The starting design is a nanobody set against FlhD, a flagellar transcriptional activator from Trinickia symbiotica. The structures and binding outcomes that follow are all computed, not measured.

Target sequence: MSCDIHQSIQEINRSYLALVQRILRDDRAEGMATLGLSAPLAELLVELSEDQTQKLAARDQLICLFRFTDRAVLGGLADRGRQLAKTAA

Starting nanobody: QVQLQESGGGLVQAGGSLRLSCAASGNLSGLYRMGWYRQAPGKEREFVASITRGGDAVYADSVKGRFTISRDNAKNTVYLQMNSLKPEDTAVYYCAVKFRRPGEPYSFRRYWGQGTQVTVSS

This is the structural model for those sequences.
């Protein structure tokens, strides 16, 4: 069956929350740094039950935002990828 | 199966610099992240910094702006440049590598180095 935009948003939210919990449970400090999360927020997210996670994921709005807000930063990351590919040739 | 060779530790005065390195060898299939943790006497091991093969680095708040992690993928080596060292940075520094398991996207296997002592005198 087709997957509409609202269903896609909820699937992304669900997968993201599951990934967040796994990253934080693996290593709290590294996970917080990786995800850009404060300690209070990380503690809340780790402790969410399956029911709470499902309710939070069932939004019409994505719960994650794009990490990069500066075009120069994103462009610099893309250029490093091209440089590595060139030196391998 | 995986061997880690750490180097670069030692004694340095406060404000000084050290550079740690960790070379990984053996079966490196699935290598995901390389990084550094540290453990001071009587304290739990704490995260310092880690980097992916793609160069995405993350740092503990206590070392941001002073420490820089980098890697040389051809040599499978990670480096930790430690500047503006403080007595509070005194610890055994452990190299850590994380591997992805095939077919298990959220399951990791970790290997630890033997550690290298860093001592910062006041």
């Amino acid at each position: 069956m087709s997957c509409d935009i609202h269903q896609s948003i909820q699937e992304i939210n669900r997968s993201y929350l599951a990934l967040v919990q796994r990253i934080l449970r693996d290593d709290r400090a590294e996970g917080m740094a990786t995800l850009g999360l404060s300690a209070p927020l990380a503690e809340l997210l780790v402790e969410l039950s399956e029911d709470q996670t499902q309710k939070l994921a069932a939004r019409d709005q994505l719960i994650c935002l794009f990490r990069f807000t500066d075009r120069a930063v994103l462009g610099g990351l893309a250029d490093r990828g091209r440089q590595l590919a060139k030196t391998a040739a | 199966q995986v061997q880690l060779q750490e180097s670069g530790g030692g004694l340095v005065q406060a404000g000084g610099s050290l550079r740690l390195s960790c070379a990984a060898s053996g079966n490196l299939s699935g290598l995901y992240r390389m990084g550094w943790y540290r453990q001071a006497p009587g304290k739990e091991r704490e995260f310092v910094a880690s980097i992916t093969r793609g160069g995405d680095a993350v740092y503990a708040d206590s070392v941001k702006g002073r420490f820089t992690i980098s890697r040389d993928n051809a040599k499978n080596t990670v480096y930790l440049q430690m500047n503006s060292l403080k007595p509070e940075d005194t610890a055994v520094y452990y190299c850590a590598v994380k591997f992805r398991r095939p077919g298990e996207p959220y399951s990791f296997r970790r290997y630890w180095g033997q550690g290298t002592q860093v001592t910062v005198s006041s």

Residues are numbered sequentially along each chain, not by an antibody scheme. The nanobody sits over a largely helical patch containing three acidic target residues, D26, D27 and E30. Its R33 in CDR1 forms a salt bridge with E30, while S50 in CDR2 and Y37 in the framework hydrogen bond to the same glutamate. Y37 also hydrogen bonds to D27. From CDR3, K98 pairs with D26 and E30, and R110 grips both the side chain and backbone of D26.

Around this polar center, the binder's F47 rests on target A29 and E30, V58 on A33 and T34, Y106 on R22, and F108 on D26. This design is the initial lead. Every mutation is in the nanobody, and each mutant is built on the current lead and compared with it.

Consider S50Y+R110H. It is predicted to hurt binding. The mutant has no reliable pose, so its contacts cannot be read. Tyrosine may be too bulky for the place where serine meets target E30, and histidine gives up arginine's dependable charge beside target D26, but the pair does not separate these effects.

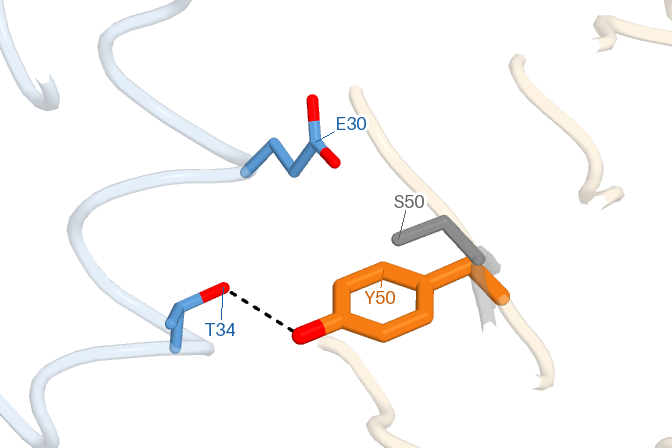
Close-up of S50Y with target E30 and T34, showing the old side chain in gray, the new one in orange and target residues in blue. Each close-up shows one of several predicted models, with close polar atoms joined by dashes; the text counts only contacts that most of the models share.

If R110H is made alone, binding is likely to be comparable. The salt bridge and backbone hydrogen bond to target D26 give way to a histidine hydrogen bond with that residue. A polar partner appears to suffice here, which points to S50Y as the likelier cause of the previous loss. The lead is unchanged.

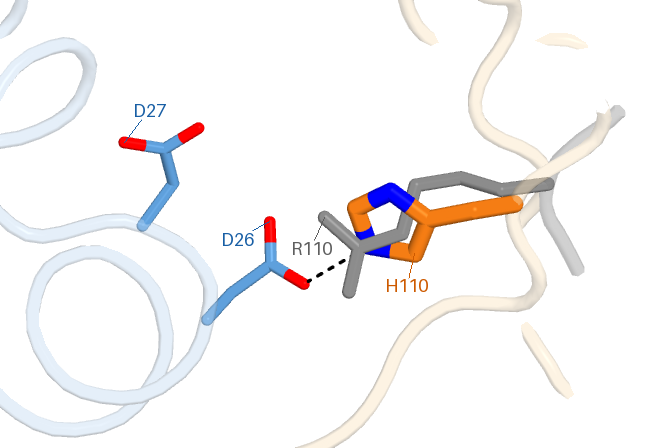
Close-up of R110H with target D26 and D27.

With S50T+F108M, the binder is expected to bind about as tightly. Threonine keeps the hydroxyl that bonds to target E30 and adds some packing against it, while methionine loses the phenylalanine's steady contact with target D26. Either both changes are mild or they offset each other. Neither is kept.

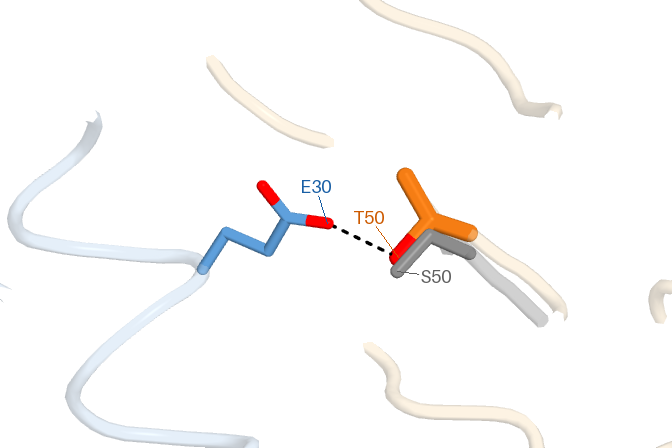
Close-up of S50T with target E30.

For V58Y, predicted affinity improves over the current lead. Tyrosine lies on target A33 and T34, as valine did, and the binder's R33 gains a hydrogen bond to T34. A broad ring plausibly covers these small helical side chains better than valine can. V58Y becomes the current lead.

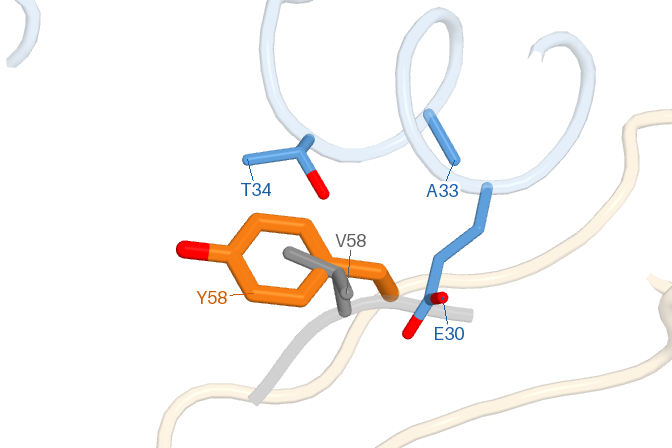
Close-up of V58Y with target E30, A33 and T34.

The Y58W+F108G mutant is thought to be far less able to bind, and no convincing pose emerges. Tryptophan may overfill the site at target A33 and T34. Glycine removes the side chain that lay against target D26 and may loosen CDR3. Either could account for the loss.

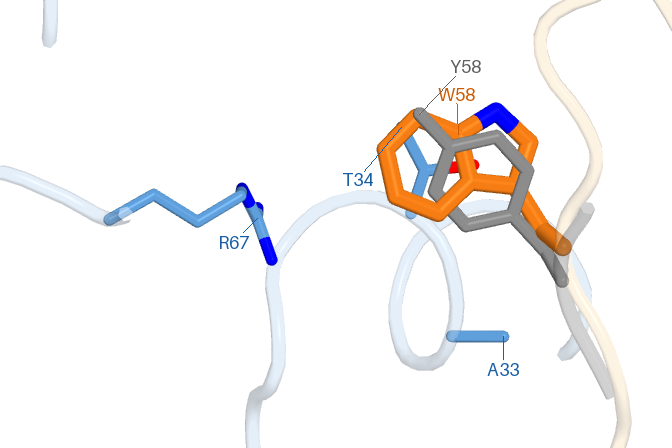
Close-up of Y58W with target A33, T34 and R67.

Binding is modelled for S50K, and it falls sharply. Serine's hydrogen bond to target E30 is replaced by no dependable pose at all. Lysine might seem a natural partner for glutamate, but the binder's R33 and K98 already pair with E30. Another long cation probably finds too little room and too much like charge.

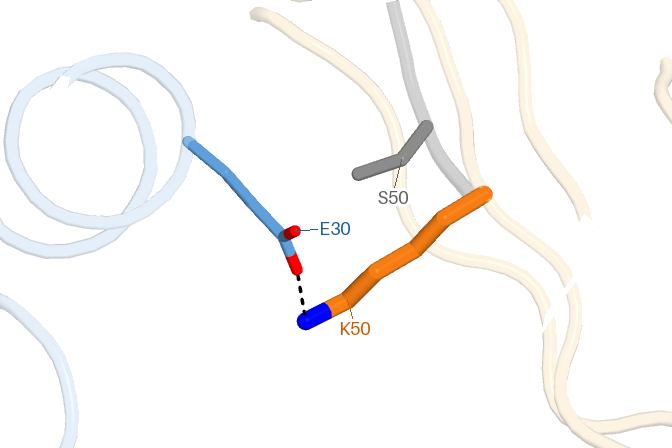
Close-up of S50K with target E30.

Now take D56Y+R110S. It is predicted to weaken binding. Position 56 in CDR2 has no steady target contact before or after, whereas S110 loses arginine's hold on target D26. A new salt bridge from the binder's K98 to target D27 does not make up the difference. Serine may be too short to reach where histidine could, although D56Y may also contribute.

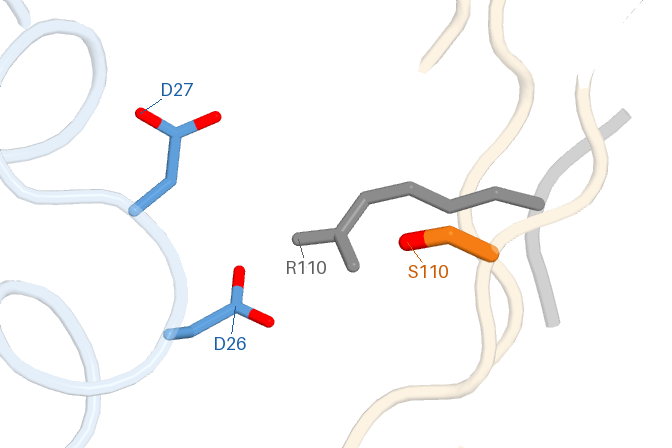
Close-up of R110S with target D26 and D27.

If R53W is made, binding is likely to stay much the same. Neither side chain at this CDR2 position makes lasting contact with the target, so the large ring apparently has nothing to pack against. The lead stays as it is.

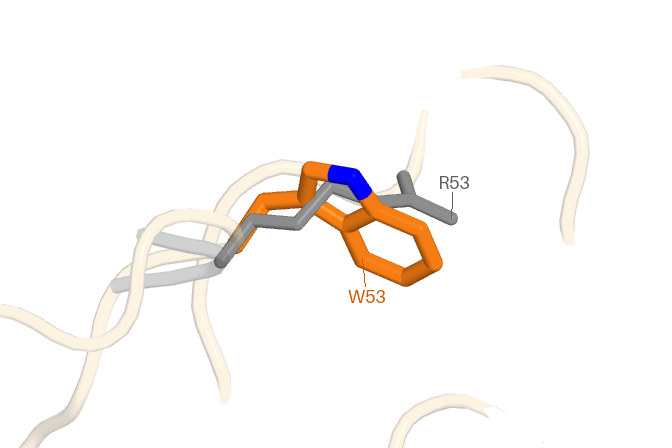
Close-up of R53W, with no target residue near enough to be drawn.

With D56N+F108L, the binder is expected to bind about as well as the current lead. Position 56 remains out of contact, and leucine only grazes target D26, where phenylalanine packed. Together with the methionine mutant, this suggests that position 108 does not strictly need a ring. The pair is not adopted.

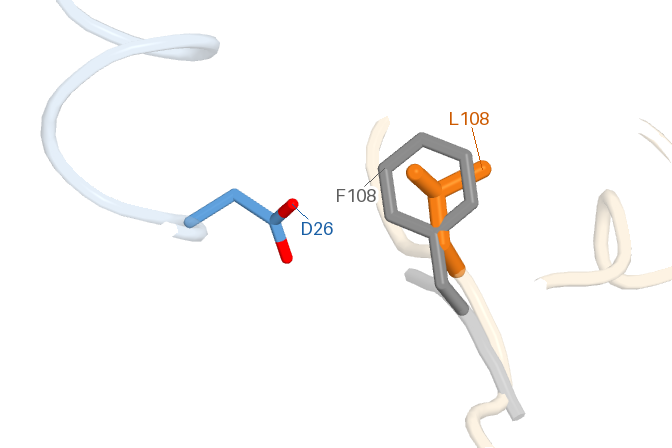
Close-up of F108L with target D26.

For Y106W+F108L, predicted affinity holds level. Tryptophan takes over tyrosine's packing on target R22, leucine this time lies against D26, and the binder's K98 adds a salt bridge to D27. These CDR3 positions seem to accept other hydrophobic shapes without clear benefit, and the lead remains V58Y.

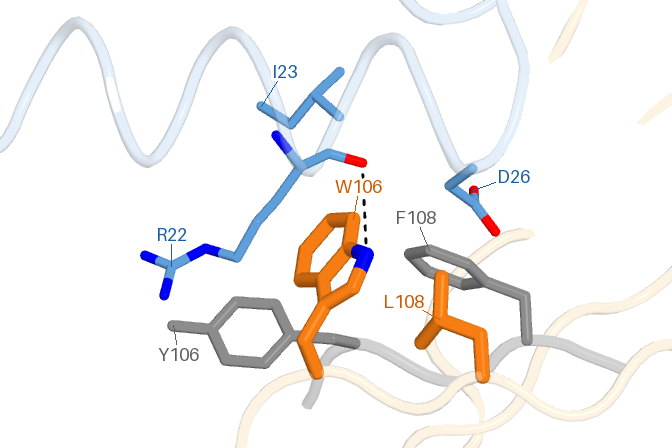
Close-up of Y106W+F108L with target R22, I23 and D26.

The G54M+R100D mutant is thought to be better able to bind. Neither original residue had a steady target contact. Now D100 in CDR3 forms a salt bridge with target R22, and M54 in CDR2 brushes target R80. The binder's F108 also gains packing on R22, while its R33 loses packing on E30.

Reversing the charge at position 100 turns a possible repulsion from R22 into an attraction. That is an appealing explanation, though the methionine may share the credit. Both mutations enter the current lead.

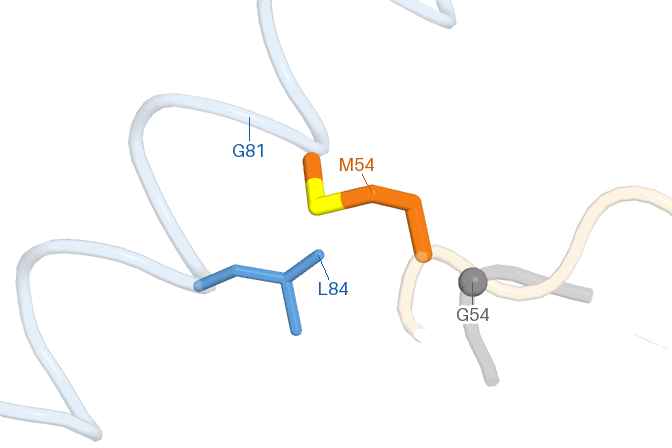
Close-up of G54M with target G81 and L84.

Binding is computed for K98H, and it drops steeply. Lysine bridged target D26 and E30, and with histidine the complex has no trustworthy pose. Histidine is shorter and mostly uncharged at neutral pH, so it probably cannot serve both carboxylates. A residue tolerated at position 110 is thus a poor fit at 98.

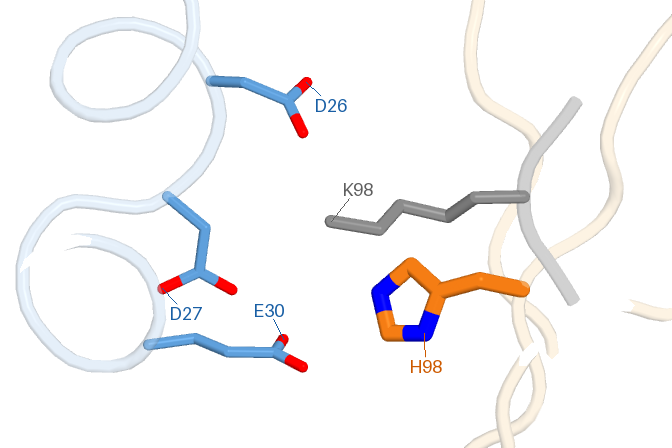
Close-up of K98H with target D26, D27 and E30.

Consider Y106N+R109Y. It is predicted to leave binding essentially unchanged. In the current lead Y106 only skims target R22, so asparagine has little contact to lose, and position 109 is out of contact either way. The binder's R110 trades its hydrogen bond to the target's D26 backbone for a salt bridge with D27. Neither mutation is carried forward.

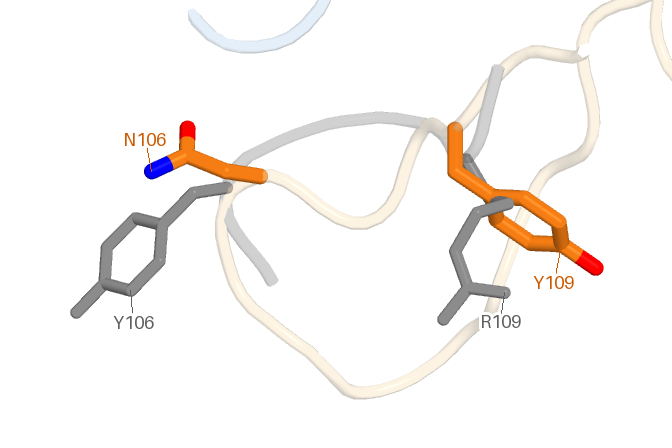
Close-up of Y106N+R109Y, with no target residue near enough to be drawn.

If F99L+R110H is made, binding is likely to be better. H110 again replaces arginine's contacts with a hydrogen bond to target D26, while position 99 in CDR3 has no steady contact in either form. Elsewhere, the binder's K98 reaches target D27, F47 gains packing on A33, and R33 shifts its packing from T34 to E30. Y37 loses its hydrogen bond to E30.

R110H alone was neutral in the starting design, so the gain may come from leucine reshaping the loop, from the combination, or from the changed background. The contacts do not settle which. Both mutations join the current lead.

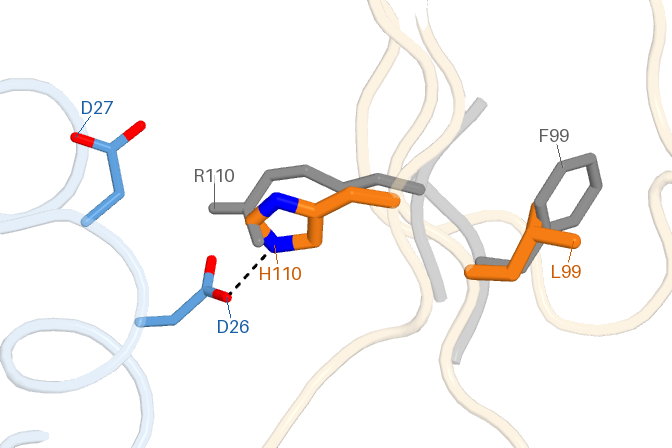
Close-up of F99L+R110H with target D26 and D27.

With Y32G+Y58I, the binder is expected to bind much less tightly. Isoleucine still packs on target A33 and T34, but glycine removes the light contacts of Y32, in CDR1, with I23, E30 and T34. The binder's R33 loses its packing on E30 and its hydrogen bond to T34, and the D100 salt bridge to R22 breaks. Y106 gains packing on target L19. Y32 may brace its neighbor R33, though losing the ring at 58 could matter too.

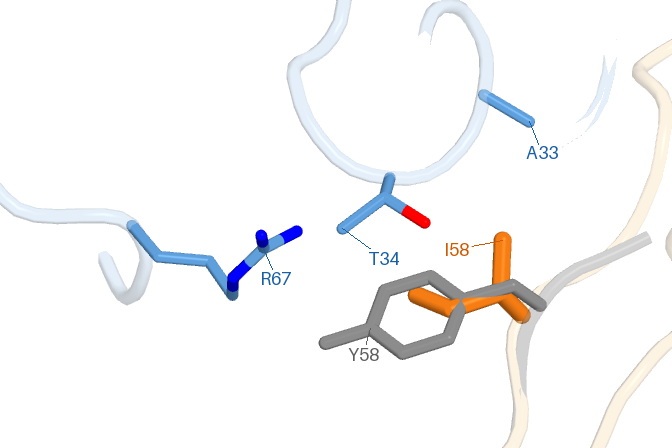
Close-up of Y58I with target A33, T34 and R67.

For S50A+F108W, predicted affinity declines. Alanine cannot make serine's hydrogen bond and scarcely meets target E30. Tryptophan packs on target I23 and D26 instead of R22 and D26. The binder's Y106 settles against L19 and R22, but R22 loses both its salt bridge with D100 and its hydrogen bond to the binder's S107 backbone. The added packing seems a poor exchange for these polar contacts, whichever mutation is more responsible.

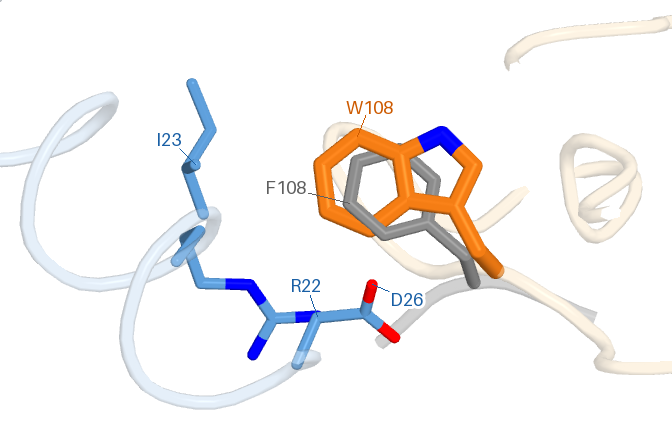
Close-up of F108W with target R22, I23 and D26.

The S50R mutant is thought to be far less able to bind. Serine both bonded to and packed on target E30, while arginine yields no credible pose. This echoes lysine and tyrosine, and suggests that large side chains do not fit here, even when their charge complements the target.

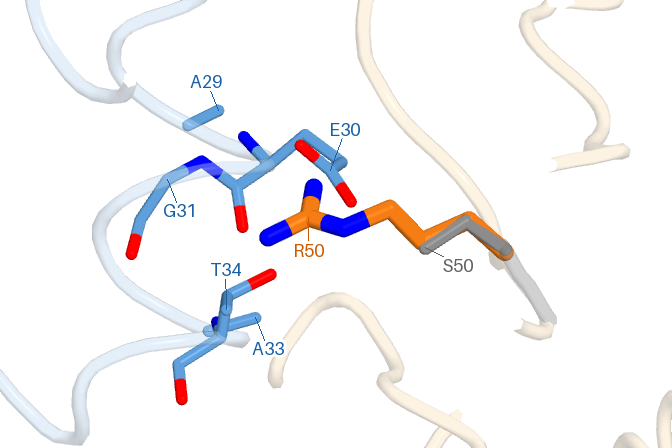
Close-up of S50R, laid onto the earlier design's pose, with target A29, E30, G31, A33 and T34.

Binding is modelled for M54G+Y58V, and it weakens. Both positions return to their starting residues. Glycine gives up the packing that M54 now makes on target L84, and valine covers A33 but no longer T34. The binder's R33 loses its salt bridge and packing with E30, and F47 loses contact with A33. The two larger CDR2 residues may therefore help seat the center of the interface.

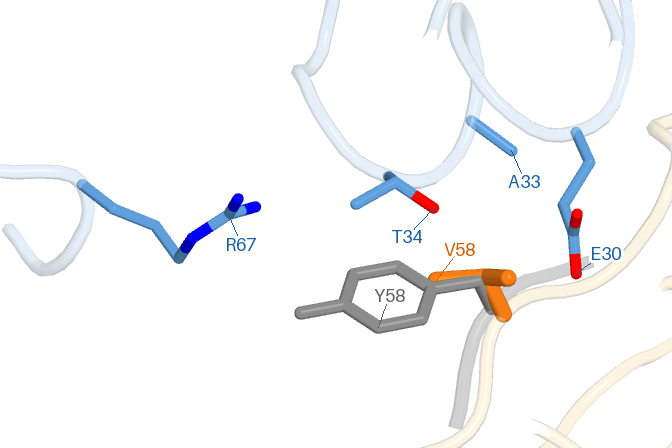
Close-up of Y58V with target E30, A33, T34 and R67.

Now take Y32T+D56F. It is predicted to hurt binding severely. Threonine loses the tyrosine's glancing contacts with target I23, E30 and T34, and phenylalanine loses the aspartate's slight touch on L77. The pose shifts, with the binder's Y106 gaining packing on R22 and its R33 losing packing on E30. Both mutants that replace Y32 fare very poorly, consistent with a supporting role, but each also carries a second mutation.

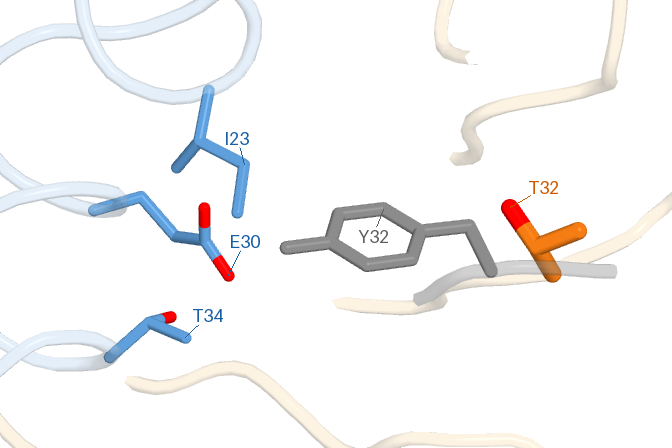
Close-up of Y32T with target I23, E30 and T34.

The best design overall carries G54M+V58Y+F99L+R100D+R110H. It is predicted to bind far better than the starting design, with moderate confidence in the modelled interface.

Final nanobody: QVQLQESGGGLVQAGGSLRLSCAASGNLSGLYRMGWYRQAPGKEREFVASITRMGDAYYADSVKGRFTISRDNAKNTVYLQMNSLKPEDTAVYYCAVKLDRPGEPYSFRHYWGQGTQVTVSS

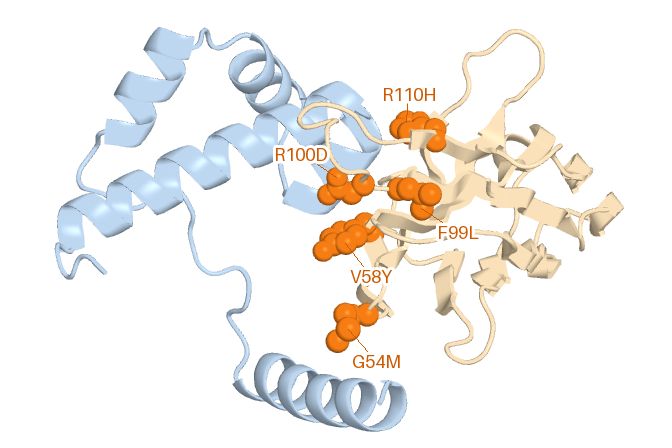
The whole final complex, with the target in pale blue, the binder in pale orange and side chains that differ from the start as orange spheres.

Against this target, the predictions favor a binder that meets the acidic D26, D27 and E30 with well-placed charges and hydrogen bonds. The binder's K98 pairs with all three, R33 engages E30 and T34, and Y37 bonds to D27. Position 50 suits a small hydroxyl residue, serine or threonine, beside E30. Position 110 suits a polar side chain long enough to reach D26, such as histidine or arginine.

Around that center, the predictions favor tyrosine at binder position 58 over target A33 and T34, F47 along A29, E30 and A33, and a phenylalanine, leucine or methionine at 108 near D26. Target R22 is met by the binder's D100 and the backbone of P105 and S107. M54, resting on target L84, and L99 are worth keeping, though each was only introduced as part of a pair.

The predictions argue most clearly against lysine or arginine at binder position 50 and histidine at 98. On evidence from paired mutations, they also discourage tyrosine or alanine at 50, shrinking Y32, replacing Y58, glycine or tryptophan at 108, and serine at 110. Extra bulk at positions that do not reach the target, such as 53 and 109, shows no predicted benefit.